Client: The target is a cytochrome P460 family protein from Nitrospinota: MKLKKCLKTALALAALSLSATSVMAESAKVPFPTEHRSWEHVRSTVIHDKANPLFGFLSTYANDSALEANKKGGEYPEGSYFVGIFHDVVDQGGIMTQGDRLKYVVMYKNKAFKETGGWGFQAFDPTGKQALIKDPKTGCYQCHTQVESSGYVFSKFSK

The starting design is a 65-residue minibinder: NEEADLEFFAFEAMFLAYAKGLSPEEAYELFAERKGEGDPKYGEILARNRDRFLEILRRALEEAQ

Predicted complex (target, then binder):
Amino acid sequence: MKLKKCLKTALALAALSLSATSVMAESAKVPFPTEHRSWEHVRSTVIHDKANPLFGFLSTYANDSALEANKKGGEYPEGSYFVGIFHDVVDQGGIMTQGDRLKYVVMYKNKAFKETGGWGFQAFDPTGKQALIKDPKTGCYQCHTQVESSGYVFSKFSK
Amino acid sequence: NEEADLEFFAFEAMFLAYAKGLSPEEAYELFAERKGEGDPKYGEILARNRDRFLEILRRALEEAQ
Repeated sequence: MKLKKCLKTALALAALSLSATSVMAESAKVPFPTEHRSWEHVRSTVIHDKANPLFGFLSTYANDSALEANKKGGEYPEGSYFVGIFHDVVDQGGIMTQGDRLKYVVMYKNKAFKETGGWGFQAFDPTGKQALIKDPKTGCYQCHTQVESSGYVFSKFSK
Repeated sequence: NEEADLEFFAFEAMFLAYAKGLSPEEAYELFAERKGEGDPKYGEILARNRDRFLEILRRALEEAQ
């Protein structure tokens, strides 16, 4: 689908773009939200297709300001935070359970990230200690422009 | 374009390697198996390009350090 093609292109380009722009990006780091498990759950999604780059269990959490804006459909205020936790999928006779944690994906609203719509984008290893995206503009943001009218956020709160 | 596909695949496999503490070769074997289960054409691409994939994956892992 369109999202799959966009992710493939953006991720490949991000692996190659190292150079002088990394100085500016490093000064505006995306923090890892260590207390995310105390935040409200937004939505769970299972991407069951092993060919899909987003394969896995995705559990999304949001801090208070992000959740409020998400529910209302307005603009996200400064300090809005989403974390997505990807786990492997264990399927035992149609009962699908979370396996190993695969990665975190994070969106953090801050005015320092003007080149990416006011959002800092990052992916972290399963411990949350290693930031793994070198060029979030091409690696993350380009796909998220598809939902610019929804504040660049794909996930909608699910009661 | 297989070279672009391999670059994208190697980047995906980098996350798998970190998540499970895998060597590049172990990550290739798990990733290629999964992708081939999802789409046999991806499995074929990865099987005929194993050495090139590993070259790209090793480079990506070194750059992430």

Where do they meet?

Consultant: The binder's three helices face target strands bearing Asp88, Asp100, Leu102, Lys103 and Ala123, and loops around Lys50 to Pro53 and Gln130 to Lys134. The structures and changes in binding we discuss are all predictions, not measurements.

Client: The first trial makes F11Y, E12K and A19L in the binder's first helix, where the old residues touch the target's Ile133, Pro53 and Leu102, respectively. Do they reduce predicted affinity?

Consultant: Yes, sharply, and no reliable pose emerges. An added hydroxyl, a reversed charge or extra bulk could each disturb these nonpolar contacts.

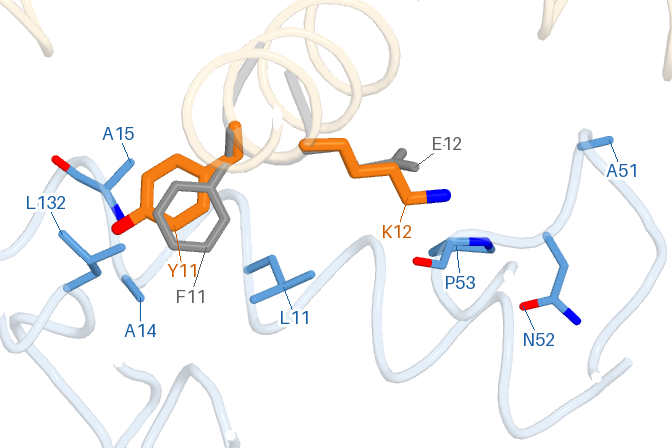
F11Y and E12K overlaid on the earlier pose near the target's Pro53 and Leu132, with old side chains gray, new ones orange and target residues blue. Only one of the repeated predictions is pictured each time, with dashes for its possible hydrogen bonds; the description keeps to bonds found in a majority of the models.

Client: Next come F15L, A19V and R34P. Phe15 lies against the target's Lys103, Ala123 and Leu132, Ala19 meets its Leu102, and Arg34 pairs with its Asp88. My claim is that variant and incumbent, the best design so far, bind about equally in the model. True or false?

Consultant: False; the variant is predicted to bind far worse, with no dependable placement. Proline removes a salt bridge and may distort the second helix, though the other replacements could also contribute.

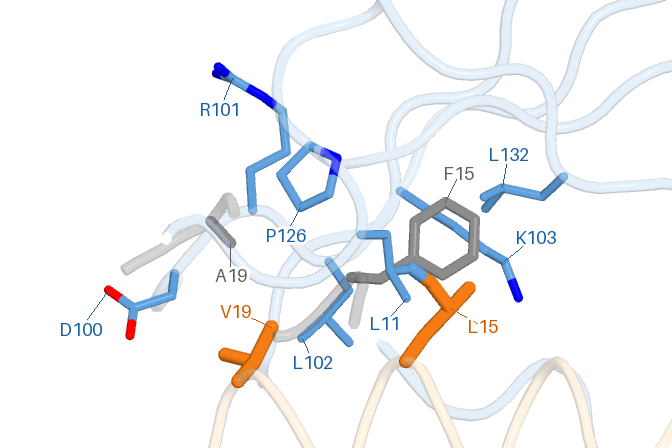
F15L and A19V near the target's Leu102, Lys103 and Leu132.

Client: The binder's Phe8 contacts the target's Lys8, Leu11 and Pro53. Does F8L enhance computed binding?

Consultant: No, it is essentially unaltered. Leucine keeps the first two contacts and loses Pro53, while the binder's Glu7 reaches the target's Leu16. The ring seems dispensable here.

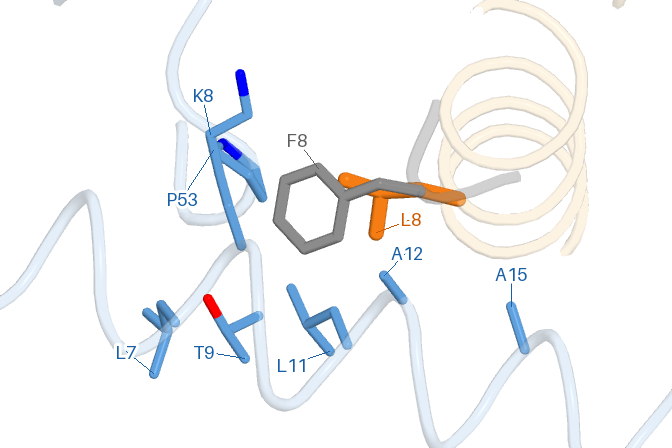
F8L beside the target's Lys8, Leu11 and Pro53.

Client: Now F8R, K35D and R59K. Phe8 sits as before, Lys35 touches the target's Ala51 and hydrogen-bonds to its backbone, and Arg59 has no lasting contact. Do these push predicted affinity up or down?

Consultant: Far down, leaving the pose uncertain. Aspartate is short and cannot donate lysine's hydrogen bond, a plausible cause that this trial does not isolate.

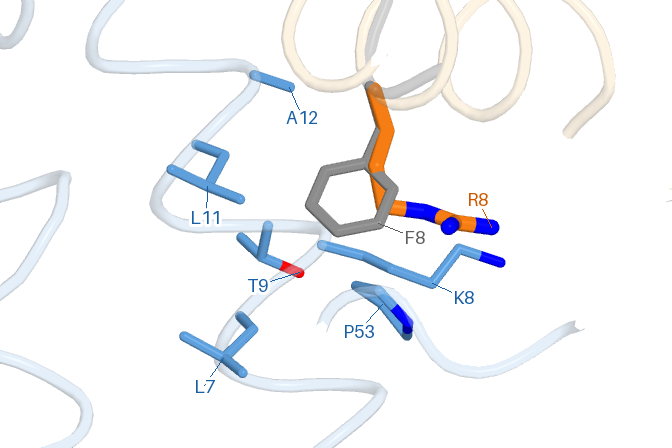
F8R overlaid on the earlier pose near the target's Lys8, Leu11 and Pro53.

Client: Would the binder be expected to bind better or worse after F8E, replacing that same ring?

Consultant: Neither, it should be similar. Glutamate touches the target's Lys8 and Leu11, and the binder's Glu7 again meets the target's Leu16. Even a charge fits, suggesting a partly exposed position.

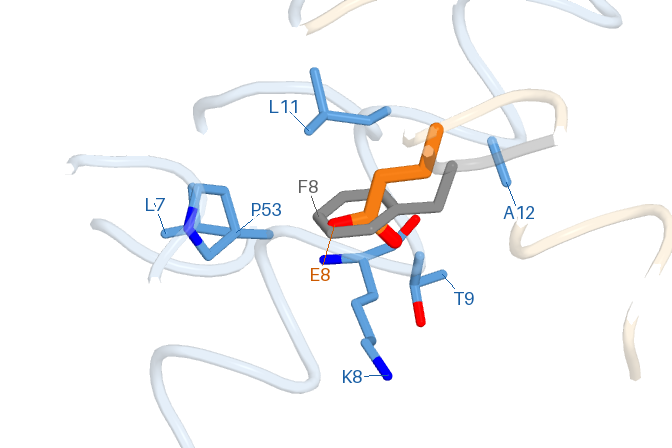
F8E beside the target's Lys8, Leu11 and Pro53.

Client: The binder's Asp5 only grazes the target's Lys8. Does D5H reduce modelled affinity?

Consultant: No, it stays about level. Histidine finds no steady partner, and the binder's Tyr18 gains contact with the target's Gln130. The aspartate probably contributes little.

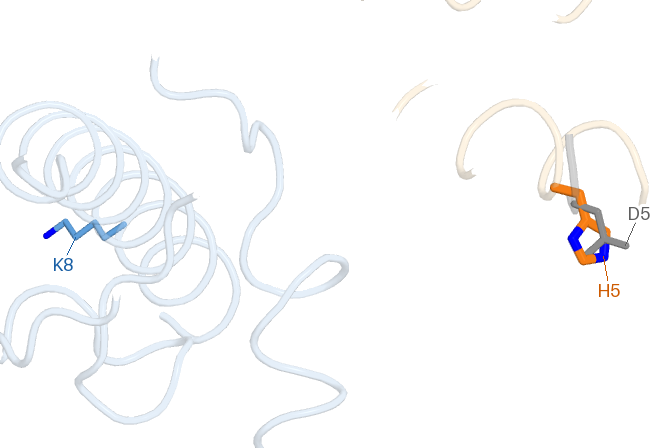
D5H near the target's Lys8.

Client: Take D5R, F11M and A64T. Asp5 grazes the target's Lys8, Phe11 rests on its Ile133, and Ala64 brushes its Gln130 and Lys134. Variant and incumbent bind about equally in the prediction: true or false?

Consultant: False; the variant is predicted to bind better and becomes the incumbent. Arg5 and Met11 lightly touch the target's Leu11 and Ile133, respectively. Thr64 makes a backbone hydrogen bond to the target's Gln130 and contacts its Leu132, while the binder's Phe15 now reaches Ile133. Closer seating on that loop may help, but no single replacement can take the credit.

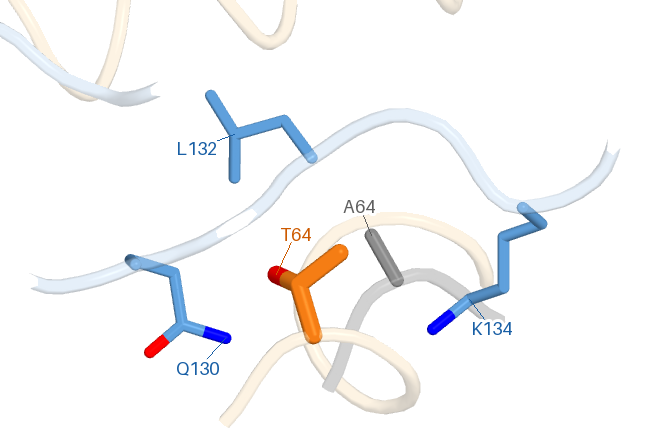
A64T beside the target's Gln130, Leu132 and Lys134.

Client: T64A takes back the threonine touching the target's Gln130 and Leu132. Does it enhance predicted binding?

Consultant: No, it is about unchanged, although alanine only skims the target's Gln130, Leu132 and Lys134. Threonine therefore seems unnecessary for the preceding gain, though the incumbent retains it.

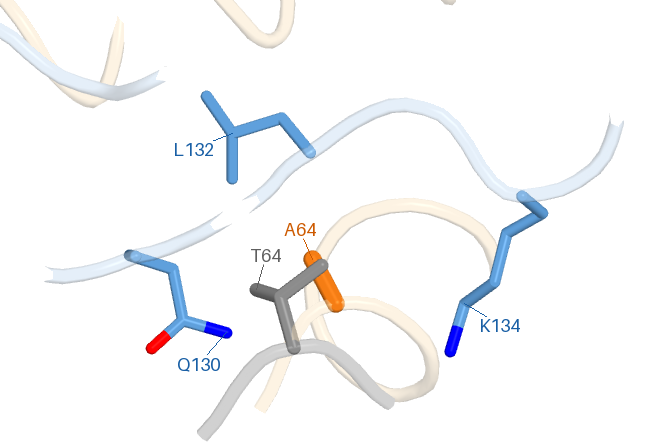
T64A beside the target's Gln130, Leu132 and Lys134.

Client: Consider R5I, R34E and G38N. Arg5 brushes the target's Leu11, Arg34 pairs with its Asp88, and Gly38 skims its Lys50 and Ala51. Does computed affinity go up or down?

Consultant: Steeply down, with no trustworthy pose. Glutamate would face the target's Asp88 with a like charge, and asparagine may crowd the loop; their shares are unknown.

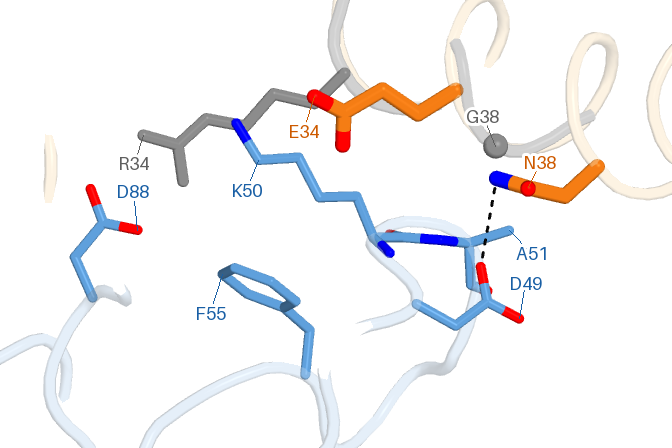
R34E and G38N near the target's Lys50, Ala51 and Asp88.

Client: What about A4D, K20P and K35M? Ala4 grazes the target's Ala15, Lys20 bridges its Asp88 and Asp100, and Lys35 bonds to its Ala51 backbone. Better or worse predicted binding?

Consultant: Much worse, and the complex is unresolved. Both lysines' amino groups disappear, and proline suits a helix poorly. Any of that could be responsible.

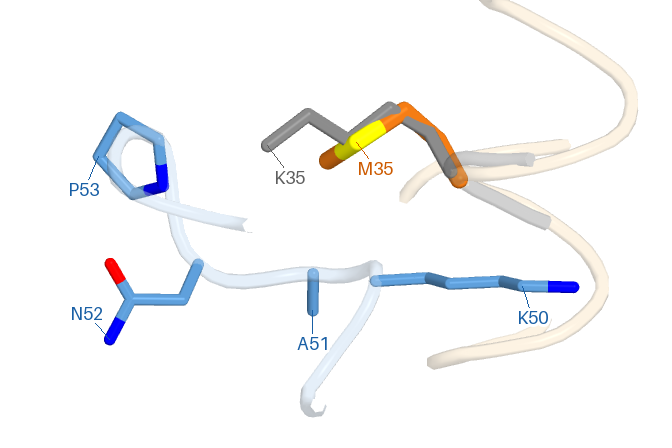
K35M overlaid on the earlier pose near the target's Lys50, Ala51 and Asn52.

Client: Then M11F, Y18L and K20Y. Met11 brushes the target's Ile133, Tyr18 covers its Asp125, Gln130 and Leu132, and Lys20 holds its two aspartates. Do these reduce predicted affinity?

Consultant: Yes, greatly; the binder has no settled position. Phe11 is accommodated in the starting design, so I suspect the lost charge at 20 or the lost ring at 18.

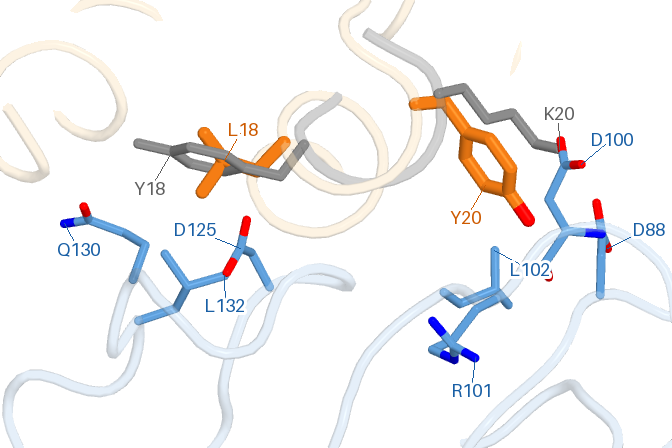
Y18L and K20Y overlaid on the earlier pose near the target's Asp88, Asp100 and Leu132.

Client: In the incumbent, Phe8 leans on the target's Leu11 and Pro53. I claim F8A leaves modelled binding about equal. True or false?

Consultant: True, about equal. Alanine makes no persistent contact, so this design apparently manages without the ring.

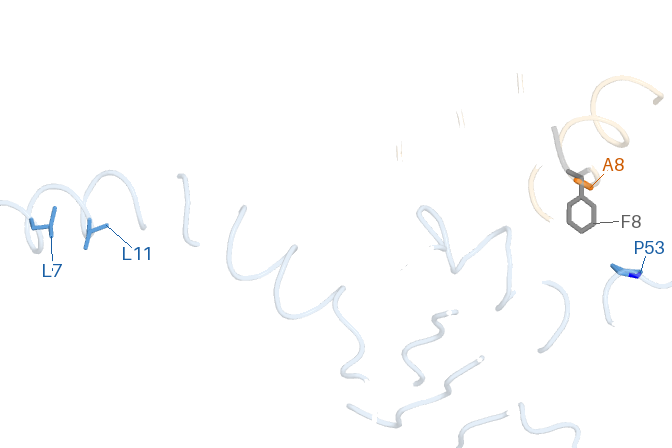
F8A near the target's Leu11 and Pro53.

Client: This trial combines F15M, A19F and K35W. Phe15 touches the target's Lys103, Ala123, Leu132 and Ile133, Ala19 its Leu102, and Lys35 its Ala51. Is predicted binding enhanced?

Consultant: No, it is greatly reduced, without a convincing pose. Methionine lacks the flat ring, while the new aromatics may be too bulky for their places. The effects cannot be separated.

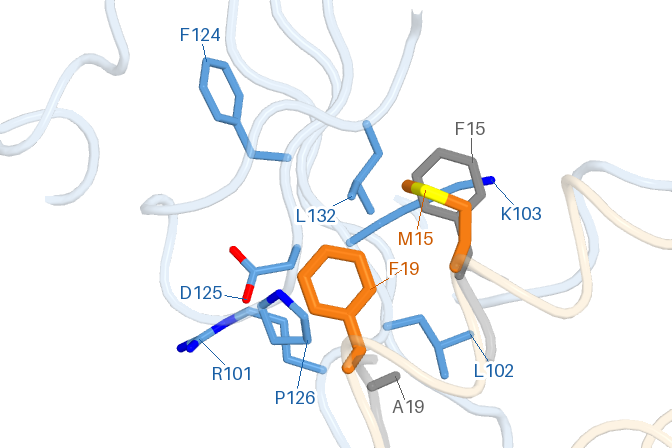
F15M and A19F overlaid on the earlier pose near the target's Leu102, Lys103 and Leu132.

Client: R34K alone replaces the arginine paired with the target's Asp88. I'd welcome your opinion: is expected affinity up or down?

Consultant: Far down, and the pose becomes unreliable. Positive charge is apparently insufficient. Arginine reaches farther and can offer a carboxylate paired hydrogen bonds, which may be what this spot needs.

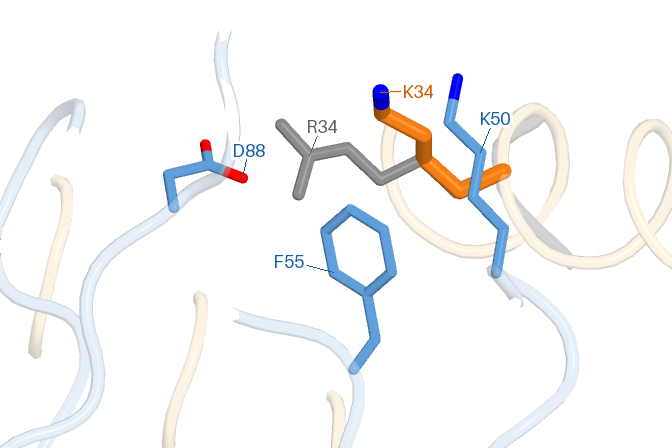
R34K overlaid on the earlier pose near the target's Lys50, Phe55 and Asp88.

Client: Phe31, in the binder's second helix, has no steady target contact. Would modelled binding be better or worse after F31N?

Consultant: Better, making this the incumbent. Asn31 has no steady contact either, but the binder's Phe9 now meets the target's Pro53, and its Lys35 bonds to the target's backbone at Lys50 and Asn52 instead of Ala51. The effect looks indirect, perhaps a shift in helix packing.

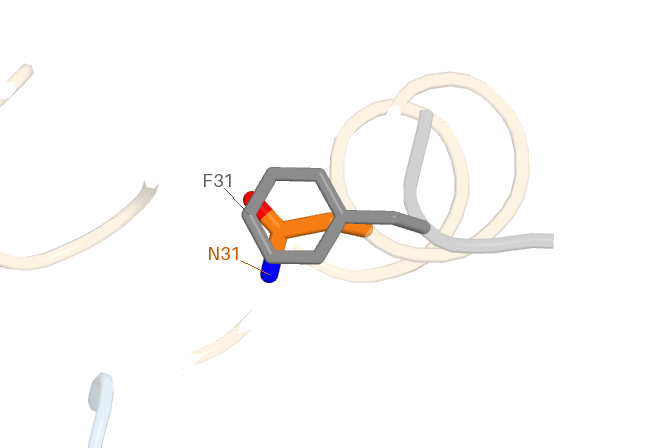
F31N, with no target residue close enough to draw.

Client: Now Y18F, A60Y and T64A. Tyr18 touches the target's Asp125, Gln130 and Leu132, Ala60 has no regular partner, and Thr64 meets the same Gln130 and Leu132. Do they reduce predicted affinity?

Consultant: No, they raise it, and all three are carried forward. Phe18 keeps the target's Gln130 and Leu132 but leaves Asp125, and Tyr60 makes no steady contact. Ala64 retains the Leu132 contact and the backbone bond to Gln130, which needs no particular side chain. These contacts do not reveal the source of the gain.

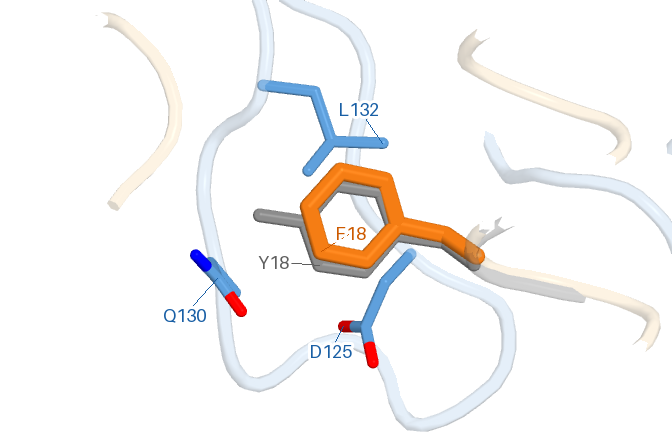
Y18F beside the target's Asp125, Gln130 and Leu132.

Client: F15H replaces the ring nestled among the target's Lys103, Ala123, Leu132 and Ile133. Predicted binding stays about equal: true or false?

Consultant: False; it is predicted to be far worse, with no credible pose. Histidine is smaller and more polar, probably a poor match for this largely nonpolar patch.

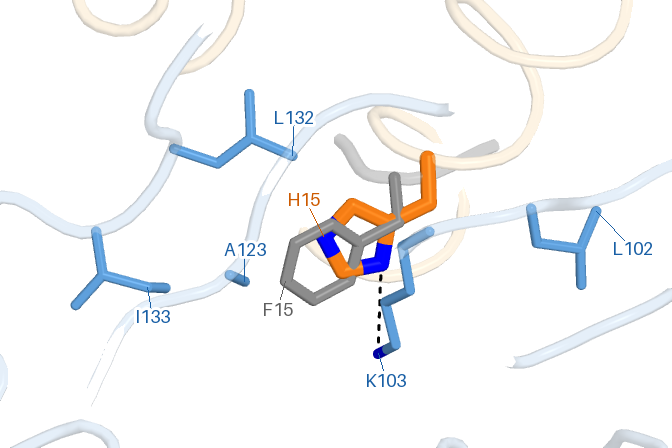
F15H among the target's Lys103, Ala123, Leu132 and Ile133.

Client: Phe8 now only brushes the target's Pro53 and Cys143. Does F8A enhance computed binding in this incumbent?

Consultant: No, it reduces it greatly. Ala8 contacts the target's Pro53, but the binder's Lys35 loses its bond to the target's Asn52 backbone. That hardly explains so large a drop, but it shows that a replacement tolerated in one design can be costly in another.

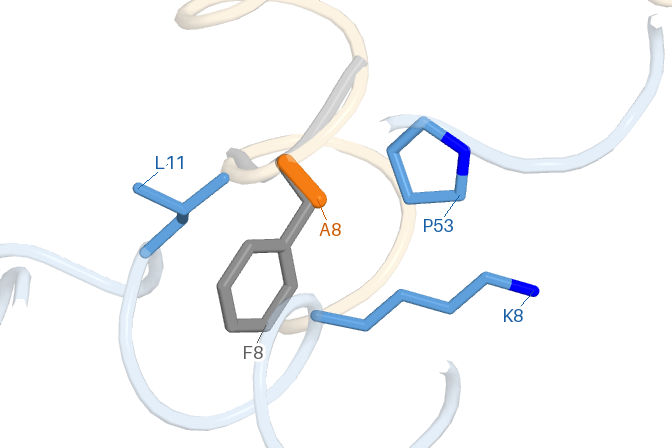
F8A near the target's Lys8, Leu11 and Pro53, with the old binder overlaid on the new pose.

Client: Gly21, in a binder loop, has no stable target contact. Does G21K push predicted affinity up or down?

Consultant: Neither direction, it seems, so the incumbent stands. Lys21 finds no steady partner, which probably explains the tolerance, although the binder's Phe8 gains contact with the target's Pro53, and its Lys35 with the target's Lys50.

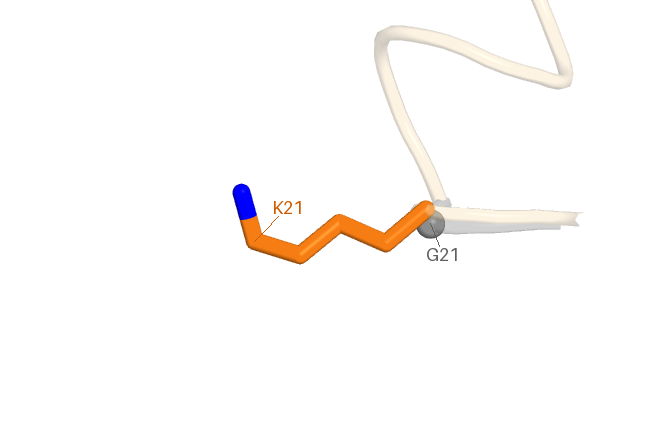
G21K, with no target residue near enough to draw.

Client: Which design is best overall?

Consultant: The one carrying D5R, F11M, Y18F, F31N and A60Y, with position 64 back to alanine. It has a confidently modelled interface and is predicted to bind far better than the start: NEEARLEFFAMEAMFLAFAKGLSPEEAYELNAERKGEGDPKYGEILARNRDRFLEILRRYLEEAQ

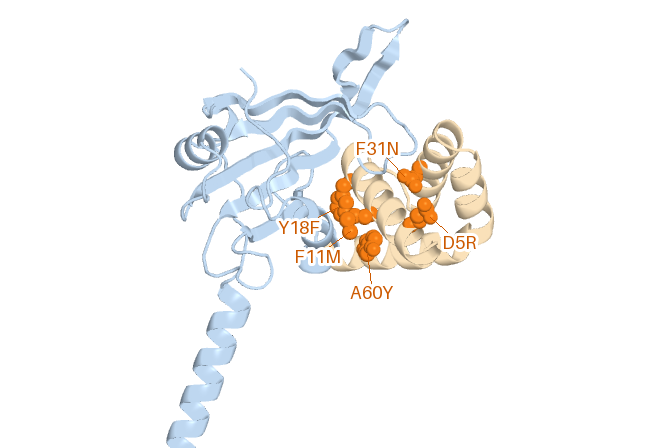
The final complex, with the target pale blue, the binder pale orange and side chains that differ from the start as orange spheres.

Client: What does this target want from a binder?

Consultant: The predictions favor a nonpolar first-helix face flanked by positive side chains. The clearest evidence supports the binder's Phe15, against the target's Lys103, Ala123, Leu132 and Ile133, and its Arg34, paired with the target's Asp88. Avoid even the related histidine and lysine at those respective positions.

Around Phe15, the favored design lays Met11, Met14 and Phe18 on the target's Gln130 to Ile133 stretch, with Ala64's backbone bonded to its Gln130. A small Ala19 faces the target's Leu102, Lys20 bridges its Asp88 and Asp100, and Lys35 bonds to the backbone of its Lys50 loop. Bulk at 19, loss of either lysine and helical prolines all look risky, though they appear only in combined trials.

The binder's positions 5 and 21 seem more permissive, and the predictions favor asparagine over phenylalanine at 31, away from the target. Keep Phe8 in the final design, where its removal is predicted to be costly despite its light contacts.